Redesigning a minibinder against a Bacillaceae sporulation protein

The target is a sporulation protein from Bacillaceae, possibly a single domain of it. The binding site runs from its N-terminal helix, across neighboring loops, to several strands bearing both hydrophobic and charged side chains.

Target sequence: MFKQFLSSIGIGHVKVDTIVHKTKVSPGDPIEGEVVLIGGMADQPINEIRLLLLEKYEEDKKDSDFSYHEKDLDTIILDNIGTIGAAEEKRISFRFPTSSAHPKTTDANKTILRTTVDIPQAVDPTDEDSIYVV

The binder has 68 residues and two helices, the first of which makes most of the contacts.

Starting sequence: DEEDEEDYRRKRIIRILFRQMNVVEPLIYIAMQEVEETGDEEVKKILRILLKIHLILQKMVERLKQQQ

Predicted complex (target, then binder):
Amino acid sequence: MFKQFLSSIGIGHVKVDTIVHKTKVSPGDPIEGEVVLIGGMADQPINEIRLLLLEKYEEDKKDSDFSYHEKDLDTIILDNIGTIGAAEEKRISFRFPTSSAHPKTTDANKTILRTTVDIPQAVDPTDEDSIYVV
Amino acid sequence: DEEDEEDYRRKRIIRILFRQMNVVEPLIYIAMQEVEETGDEEVKKILRILLKIHLILQKMVERLKQQQ
Repeated sequence: MFKQFLSSIGIGHVKVDTIVHKTKVSPGDPIEGEVVLIGGMADQPINEIRLLLLEKYEEDKKDSDFSYHEKDLDTIILDNIGTIGAAEEKRISFRFPTSSAHPKTTDANKTILRTTVDIPQAVDPTDEDSIYVV
Repeated sequence: DEEDEEDYRRKRIIRILFRQMNVVEPLIYIAMQEVEETGDEEVKKILRILLKIHLILQKMVERLKQQQ
């Protein structure tokens, strides 16, 4: 009872922080790094980690001033993670290839790497990292 | 480069804060159980302090993540 409520507000749950080795890349360069997981109060099975590469951009619409959008570009899956133990730290290396046509970062077009840790029957922890495409 | 080194340093601090959250979390759970069993007003005060500490740690992590 308490554990489910506490976990829903981020108390005692798995914590995630994705480390990107180089935050500034050129189109076509891979994004390389590691996902760092730190277990909470209990052992937790992890189905997979999903890395989503996305754009956040603004677009002028005829009937409004501006609208802000997300566009999913690509996804990779890190599997075979297993169970993370209470307070255990795990690091999972990754290499995310990018398109040579990937749009360069501007004030109006941002690139985000979103990490989602898929945990069965629980809230999925997330993290976002800004990628500067030059 | 120096910007990537600063990012690594921020990530190290985030991991330290996660470990501090892991210290506080069992104390919150124990205090909640004690409040449920006894209704003790002093334990309620302790629980509120622990929740505030955890919230501060959470906000520190969020602030550091926004700096990347």

All structures and outcomes here come from computer models and have not been checked by experiment. Each variant is built on and compared with the template, the best design so far. Mutations always refer to the binder.

Variant 1, E25S + H54Q, has lower predicted affinity. E25 forms a salt bridge with target K15 and packs against target I11, G12 and M41. Serine keeps a hydrogen bond to the G12 backbone and the M41 contact, but loses the rest. Q54 meets target I11 as histidine did, so the missing salt bridge is the likelier cost.

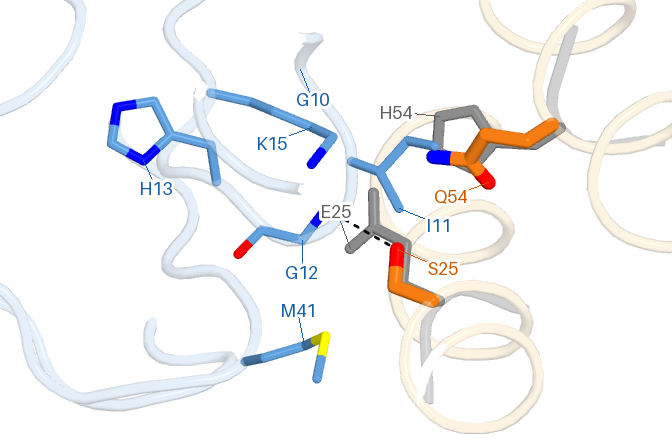
E25S + H54Q near target I11, G12, K15 and M41, with old side chains in gray, new ones in orange and target residues in blue. Each close-up shows one of several predicted models, with close polar atoms joined by dashes; only those that persist from model to model count as bonds in the text.

With N22M + K65P, variant 2, predicted affinity is far lower. N22 hydrogen-bonds to target K15 and the G39 backbone, whereas methionine only packs against target I38 and A87. Proline gives up K65's salt bridge with target D127 and its hydrogen bond to the target V16 backbone. Both helices thus lose polar anchors.

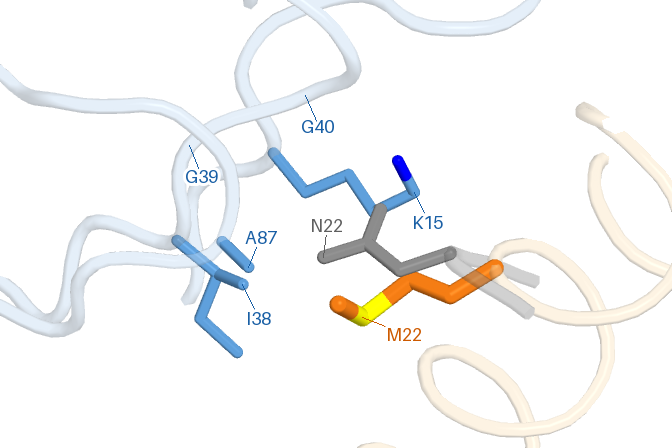
N22M beside target K15, I38, G39 and A87.

Variant 3 combines D4E + K11I + R19P, and predicted affinity is much lower. K11 pairs with target D17 and D129, and R19 with target E89. Neither replacement can form a salt bridge, and proline probably strains the helix. I11 packs against target I19 and H21 in a shifted pose, while position 4 stays peripheral.

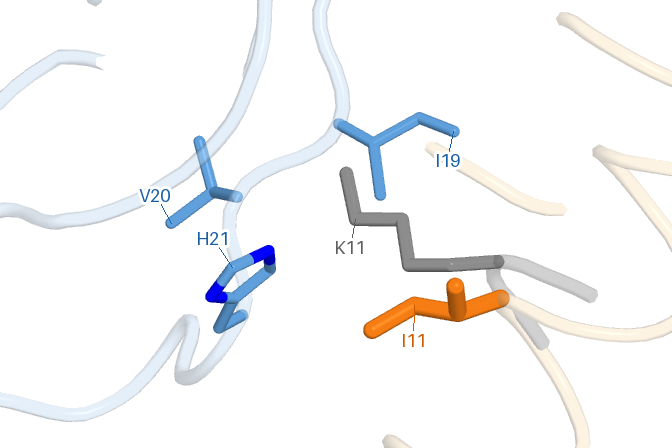
K11I near target I19, V20 and H21, with the old binder laid onto the new pose.

Predicted affinity is lower for variant 4, I14M + E36D + Q68L. M14 and D36 keep their predecessors' contacts with target D17 and F2. Leucine at 68 leaves target D129 and only grazes S130, and the salt bridge from K65 to target D127 disappears. A hydrophobic terminus may be a poor match for this acidic patch.

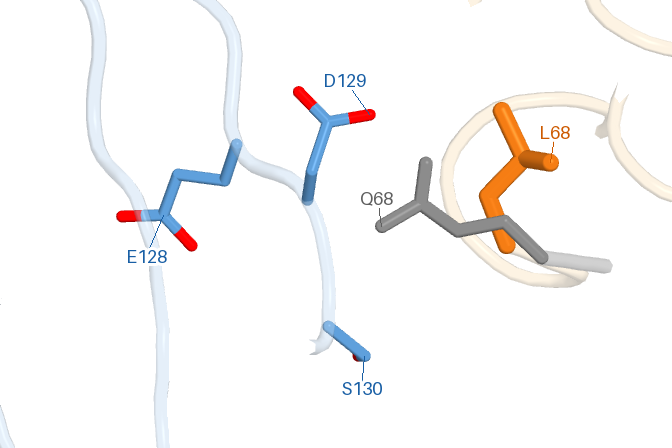
Q68L beside target E128, D129 and S130.

Variant 5, N22H + E25M + E36I, gives far lower predicted affinity. The model cannot place the binder reliably, so the new contacts are unknown. N22 and E25 both engage target K15 in the template, and replacing them together may undo that network.

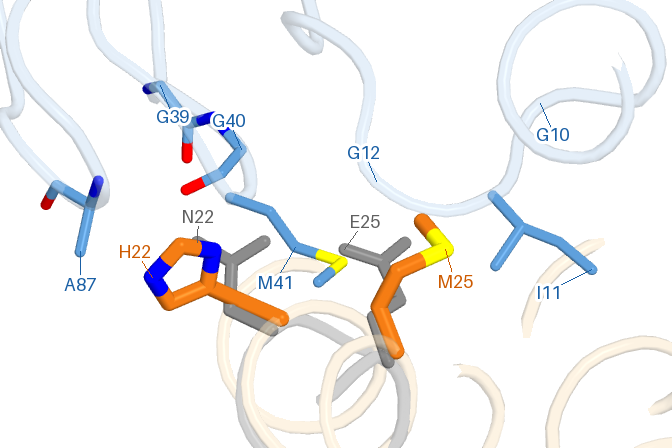
E25M and N22H near target I11, G12, G39 and M41, laid onto the template's pose.

For D7N + R15M + E25L, variant 6, predicted affinity is also far lower, again without a dependable pose. D7 was marginal, and methionine removes a positive charge near target R91, which might seem helpful. Leucine, however, cannot reproduce the salt bridge between E25 and target K15.

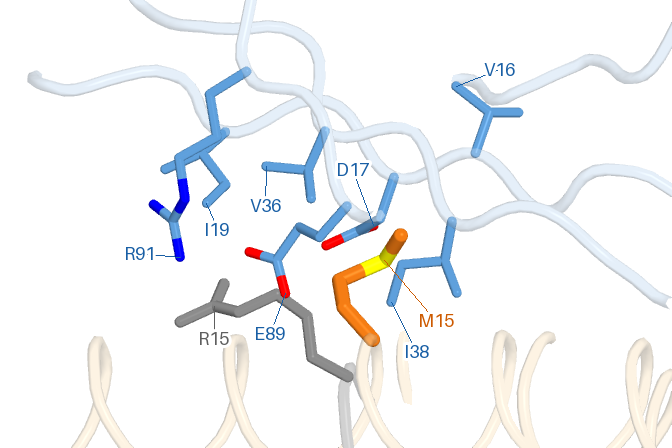
R15M near target D17, V36, I38 and R91, laid onto the template's pose.

Variant 7 carries R15Y + N22F + K65H and has much lower predicted affinity. Its placement is uncertain. Rings replace the flexible R15, which lay against target V36 and I38, and the polar anchors N22 and K65. Crowding and lost polar bonds are both plausible causes.

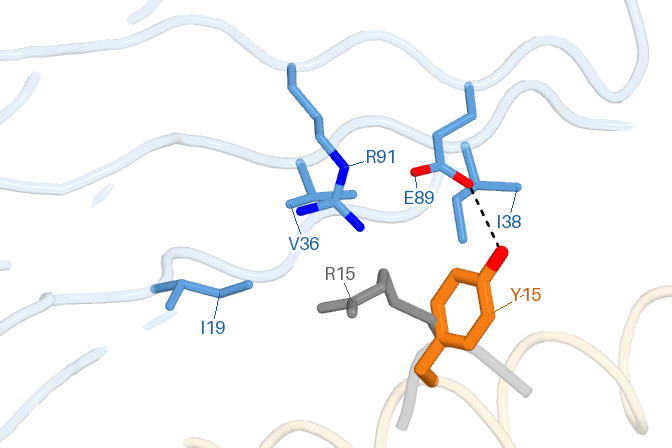
R15Y near target V36, I38, E89 and R91.

Y8A + F18I, variant 8, leaves predicted affinity lower. Alanine loses the packing of Y8 against target I19 and H21. Isoleucine keeps F18's contacts with target K15 and I38 but misses V16. The broad aromatic rings seem to cover these strands better than smaller groups.

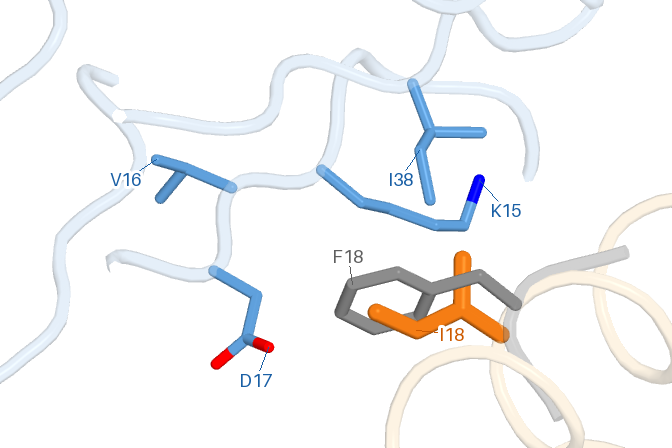
F18I beside target K15, V16, D17 and I38.

In variant 9, D7N + M21W, predicted affinity is far lower. N7 brushes target V20 and T23 as aspartate did, and W21 lies against target K15 as methionine did. Tryptophan may be too bulky here, but the contacts do not explain the drop.

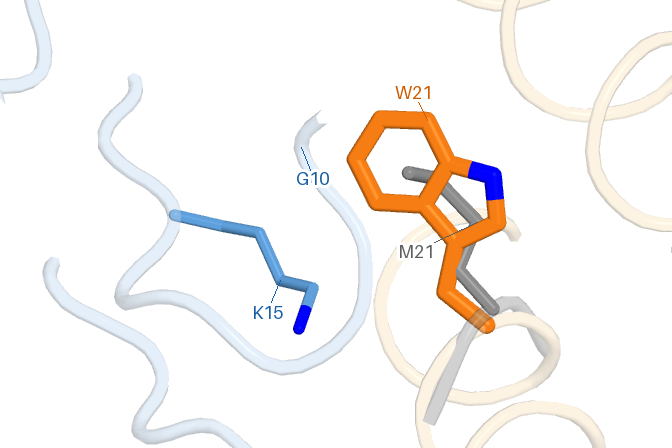
M21W beside target G10 and K15.

Variant 10, Y8L + R19P + K65R, has lower predicted affinity. L8 only skims target I19, and P19 loses the salt bridge to target E89. R65 keeps lysine's interactions and adds a hydrogen bond to the target T126 backbone, so the other two mutations are the likelier liabilities.

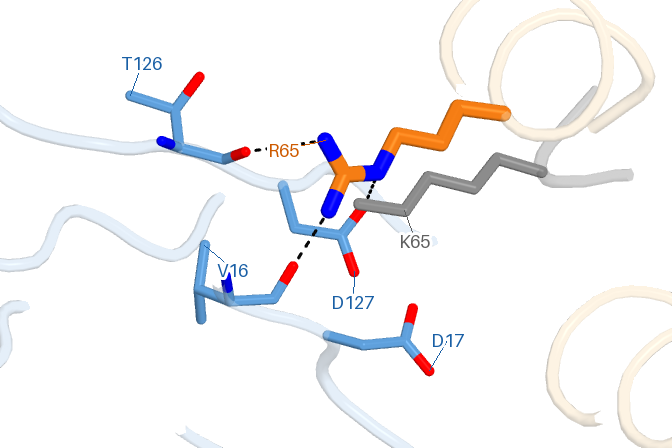
K65R with target V16, D17, T126 and D127.

Predicted affinity is far lower with D4Q + I14Y + H54A, variant 11. Q4 moves to target Y132, Y14 adds a hydrogen bond to the target V16 backbone, and A54 still meets target I11. But the binder shifts, and K11 and R15 lose their packing on target D17 and V36. The new contacts apparently do not compensate.

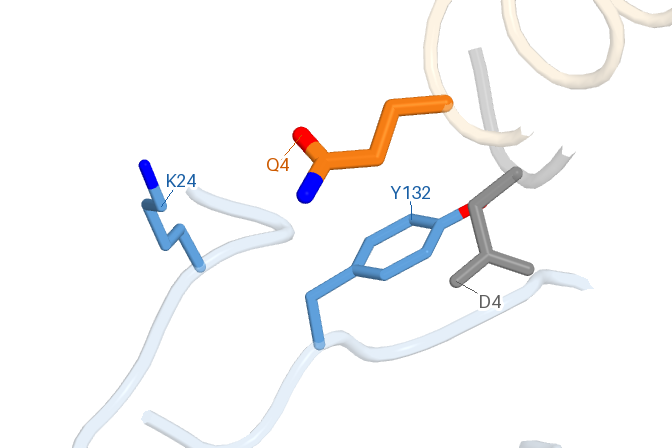
D4Q near target K24 and Y132, with the old binder laid onto the new pose.

Variant 12, K11R + R15M + F18V, likewise has far lower predicted affinity. R11 retains the salt bridges to target D17 and D129 but loses target I19. M15 keeps its packing on target V36 and I38, while V18 no longer reaches target V16. Thinner packing may contribute, though these modest changes hardly account for so large a loss.

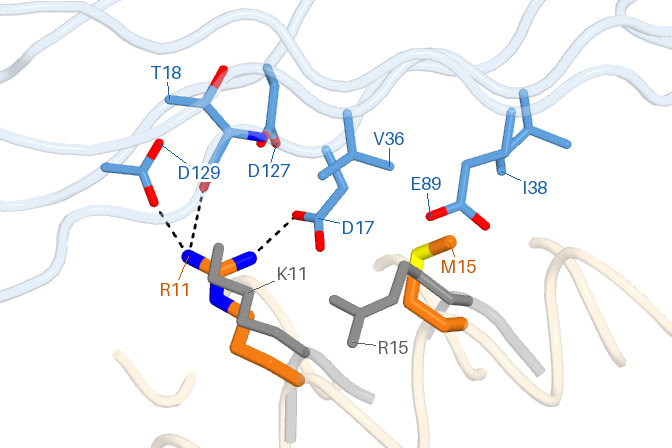
K11R and R15M near target D17, V36, I38 and D129.

With M32A + Q68N, variant 13, predicted affinity is about the same. Alanine keeps contact with target F2 but loses L6, and N68 only brushes the area around target D129. Meanwhile Y29 leaves F2 for target L6 and the S7 backbone, and P26 meets target M41. Gains and losses seem to balance, and the starting design remains the template.

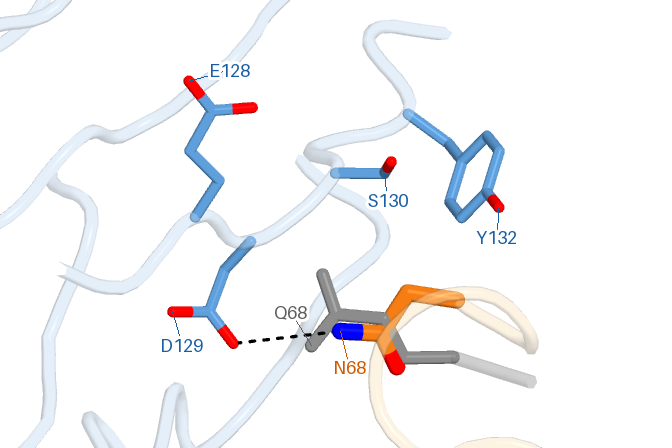
Q68N near target E128, D129, S130 and Y132.

Variant 14, M21Q + K65R, has higher predicted affinity. R65 holds the salt bridge with target D127 and hydrogen-bonds to the backbone of target T126 as well as V16, a span that suits arginine's branched tip. Q21 makes less contact with target K15 than methionine did, while Y29 and M32 gain packing on the target's helix. Arginine is a plausible contributor, although it is never tested alone. This variant becomes the template.

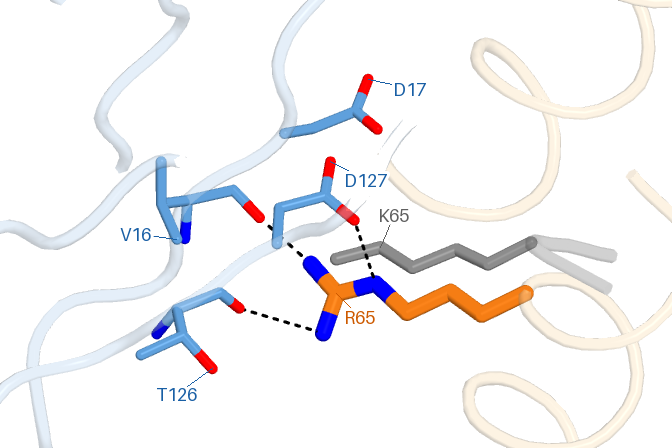
K65R beside target V16, D17, T126 and D127.

For variant 15, F18M + E25Q + Q33I, predicted affinity is lower. M18 misses target V16, as isoleucine and valine did. Q25 keeps the hydrogen bond to the target G12 backbone but loses the salt bridge with K15, and I33 preserves contact with target F2. Since glutamine is nearly glutamate's shape, charge may matter at 25.

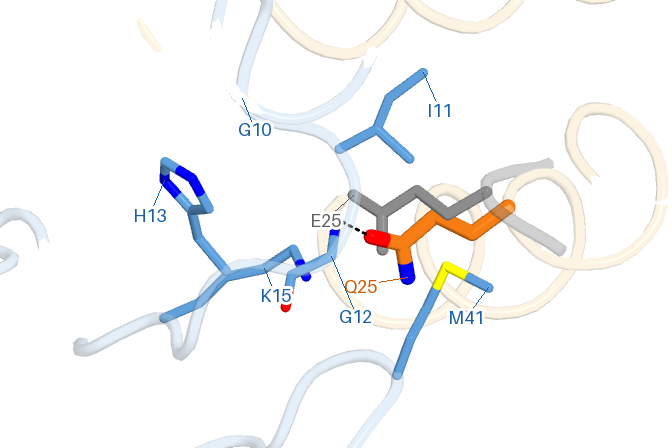
E25Q among target I11, G12, K15 and M41.

D7R + M32A + Q68N, variant 16, makes predicted affinity higher. In the template, D7 sits near the similarly charged target D129. Arginine removes that repulsion, hydrogen-bonds to the backbone of target V20 and H21, and packs against T23. A32 keeps only target F2, Y29 gains hydrogen bonds to the backbone of target S7 and I11, and N68 makes a backbone hydrogen bond with target S130. M32A + Q68N was neutral earlier, which points to D7R, though the template then was different. All three mutations enter the template.

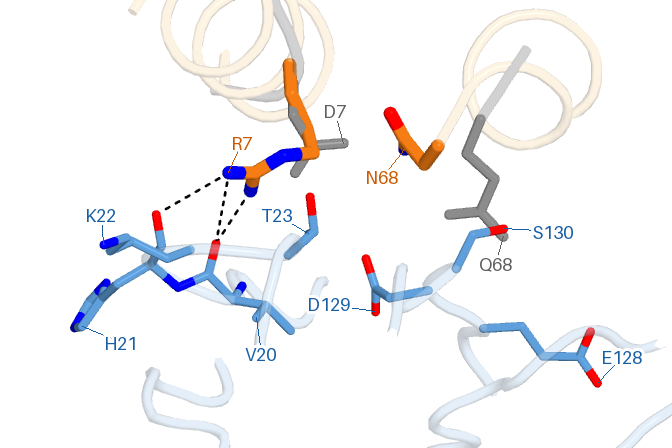
Q68N and D7R near target V20, H21, T23, D129 and S130.

Variant 17, I16A + E36D + K52R, leaves predicted affinity essentially unchanged. Positions 16 and 52 have no lasting target contact before or after, and either acid at 36 just grazes target M1 and F2. The template is kept.

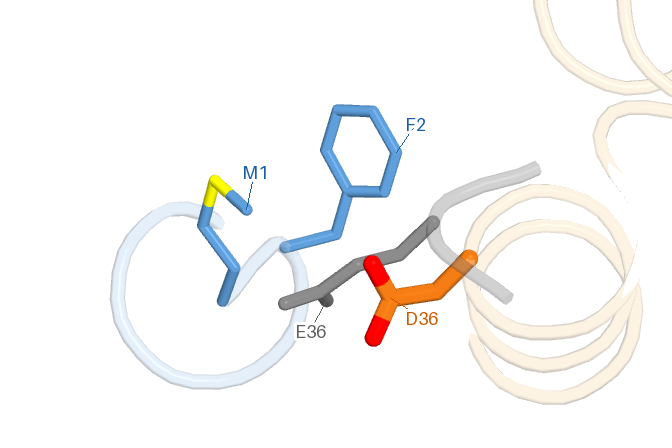
E36D near target M1 and F2.

Predicted affinity is lower in variant 18, I14T + E36D. D36 packs against target F2, and T14, like isoleucine, makes only slight contact with target D17. Elsewhere, Y29 loses its hydrogen bond to target S7, and F18 and E25 lose some packing. Threonine favors helices relatively weakly and may act indirectly.

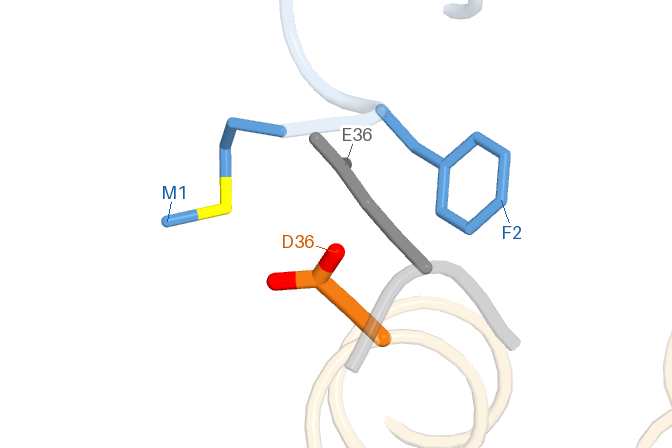
E36D beside target M1 and F2.

With E36D + K44L, variant 19, predicted affinity is about level with the template. D36 gains a hydrogen bond to the target F2 backbone, and position 44 stays off the interface. E36D now appears in two neutral variants, making I14T the likelier cause of the preceding loss. Neither mutation is retained.

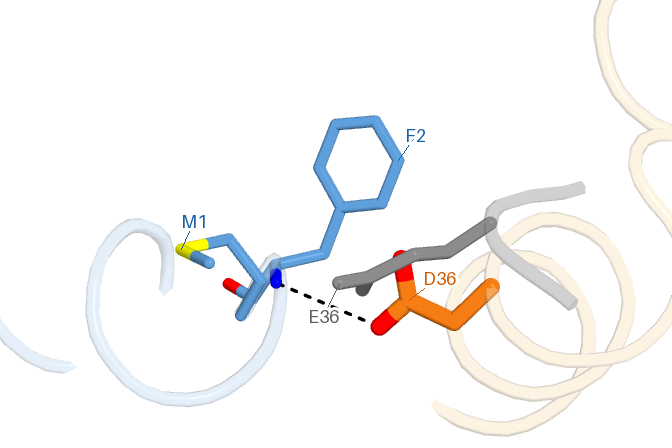
E36D with target M1 and F2.

The best design overall is variant 16, carrying D7R + M21Q + M32A + K65R + Q68N. Its predicted affinity is higher than that of the starting design, and its interface is modelled with confidence.

Final sequence: DEEDEERYRRKRIIRILFRQQNVVEPLIYIAAQEVEETGDEEVKKILRILLKIHLILQKMVERLRQQN

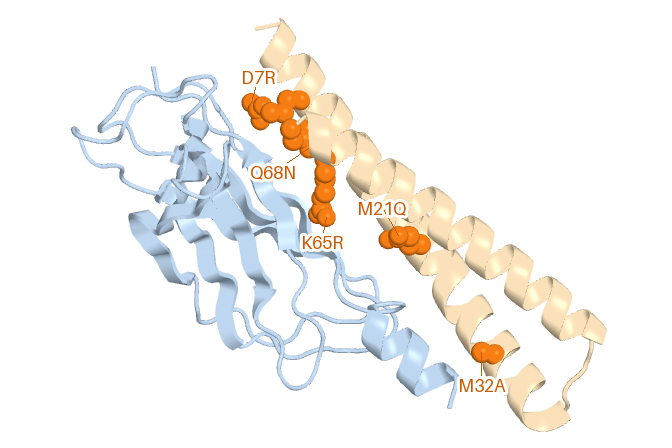
The final complex, with the target in pale blue, the binder in pale orange and side chains that differ from the start as orange spheres.

Against this target, the predictions favor long, positive side chains along the acidic strands: K11 for target D17, D127 and D129, R19 for target E89, and R65 for target D127 and the nearby backbone. R7 reaches the backbone of target V20 and H21, while R15 pairs with target D17 and covers V36 and I38. Target K15 appears to want polar partners, the amide of N22 and the acid of E25. Aromatic rings supply much of the packing, with Y8 on target I19, F18 on target V16 and I38, and Y29 against the target's N-terminal helix and M41.

Positions 32, 36 and 68 tolerate some smaller residues, and the noncontacting 16, 44 and 52 accept the changes tried. Because mutations came in groups, individual preferences remain inferences, but the predictions argue against neutralizing E25, placing hydrophobic groups at 22, shrinking Y8 or F18, putting proline at 19 or 65, and replacing I14 despite its slight contact.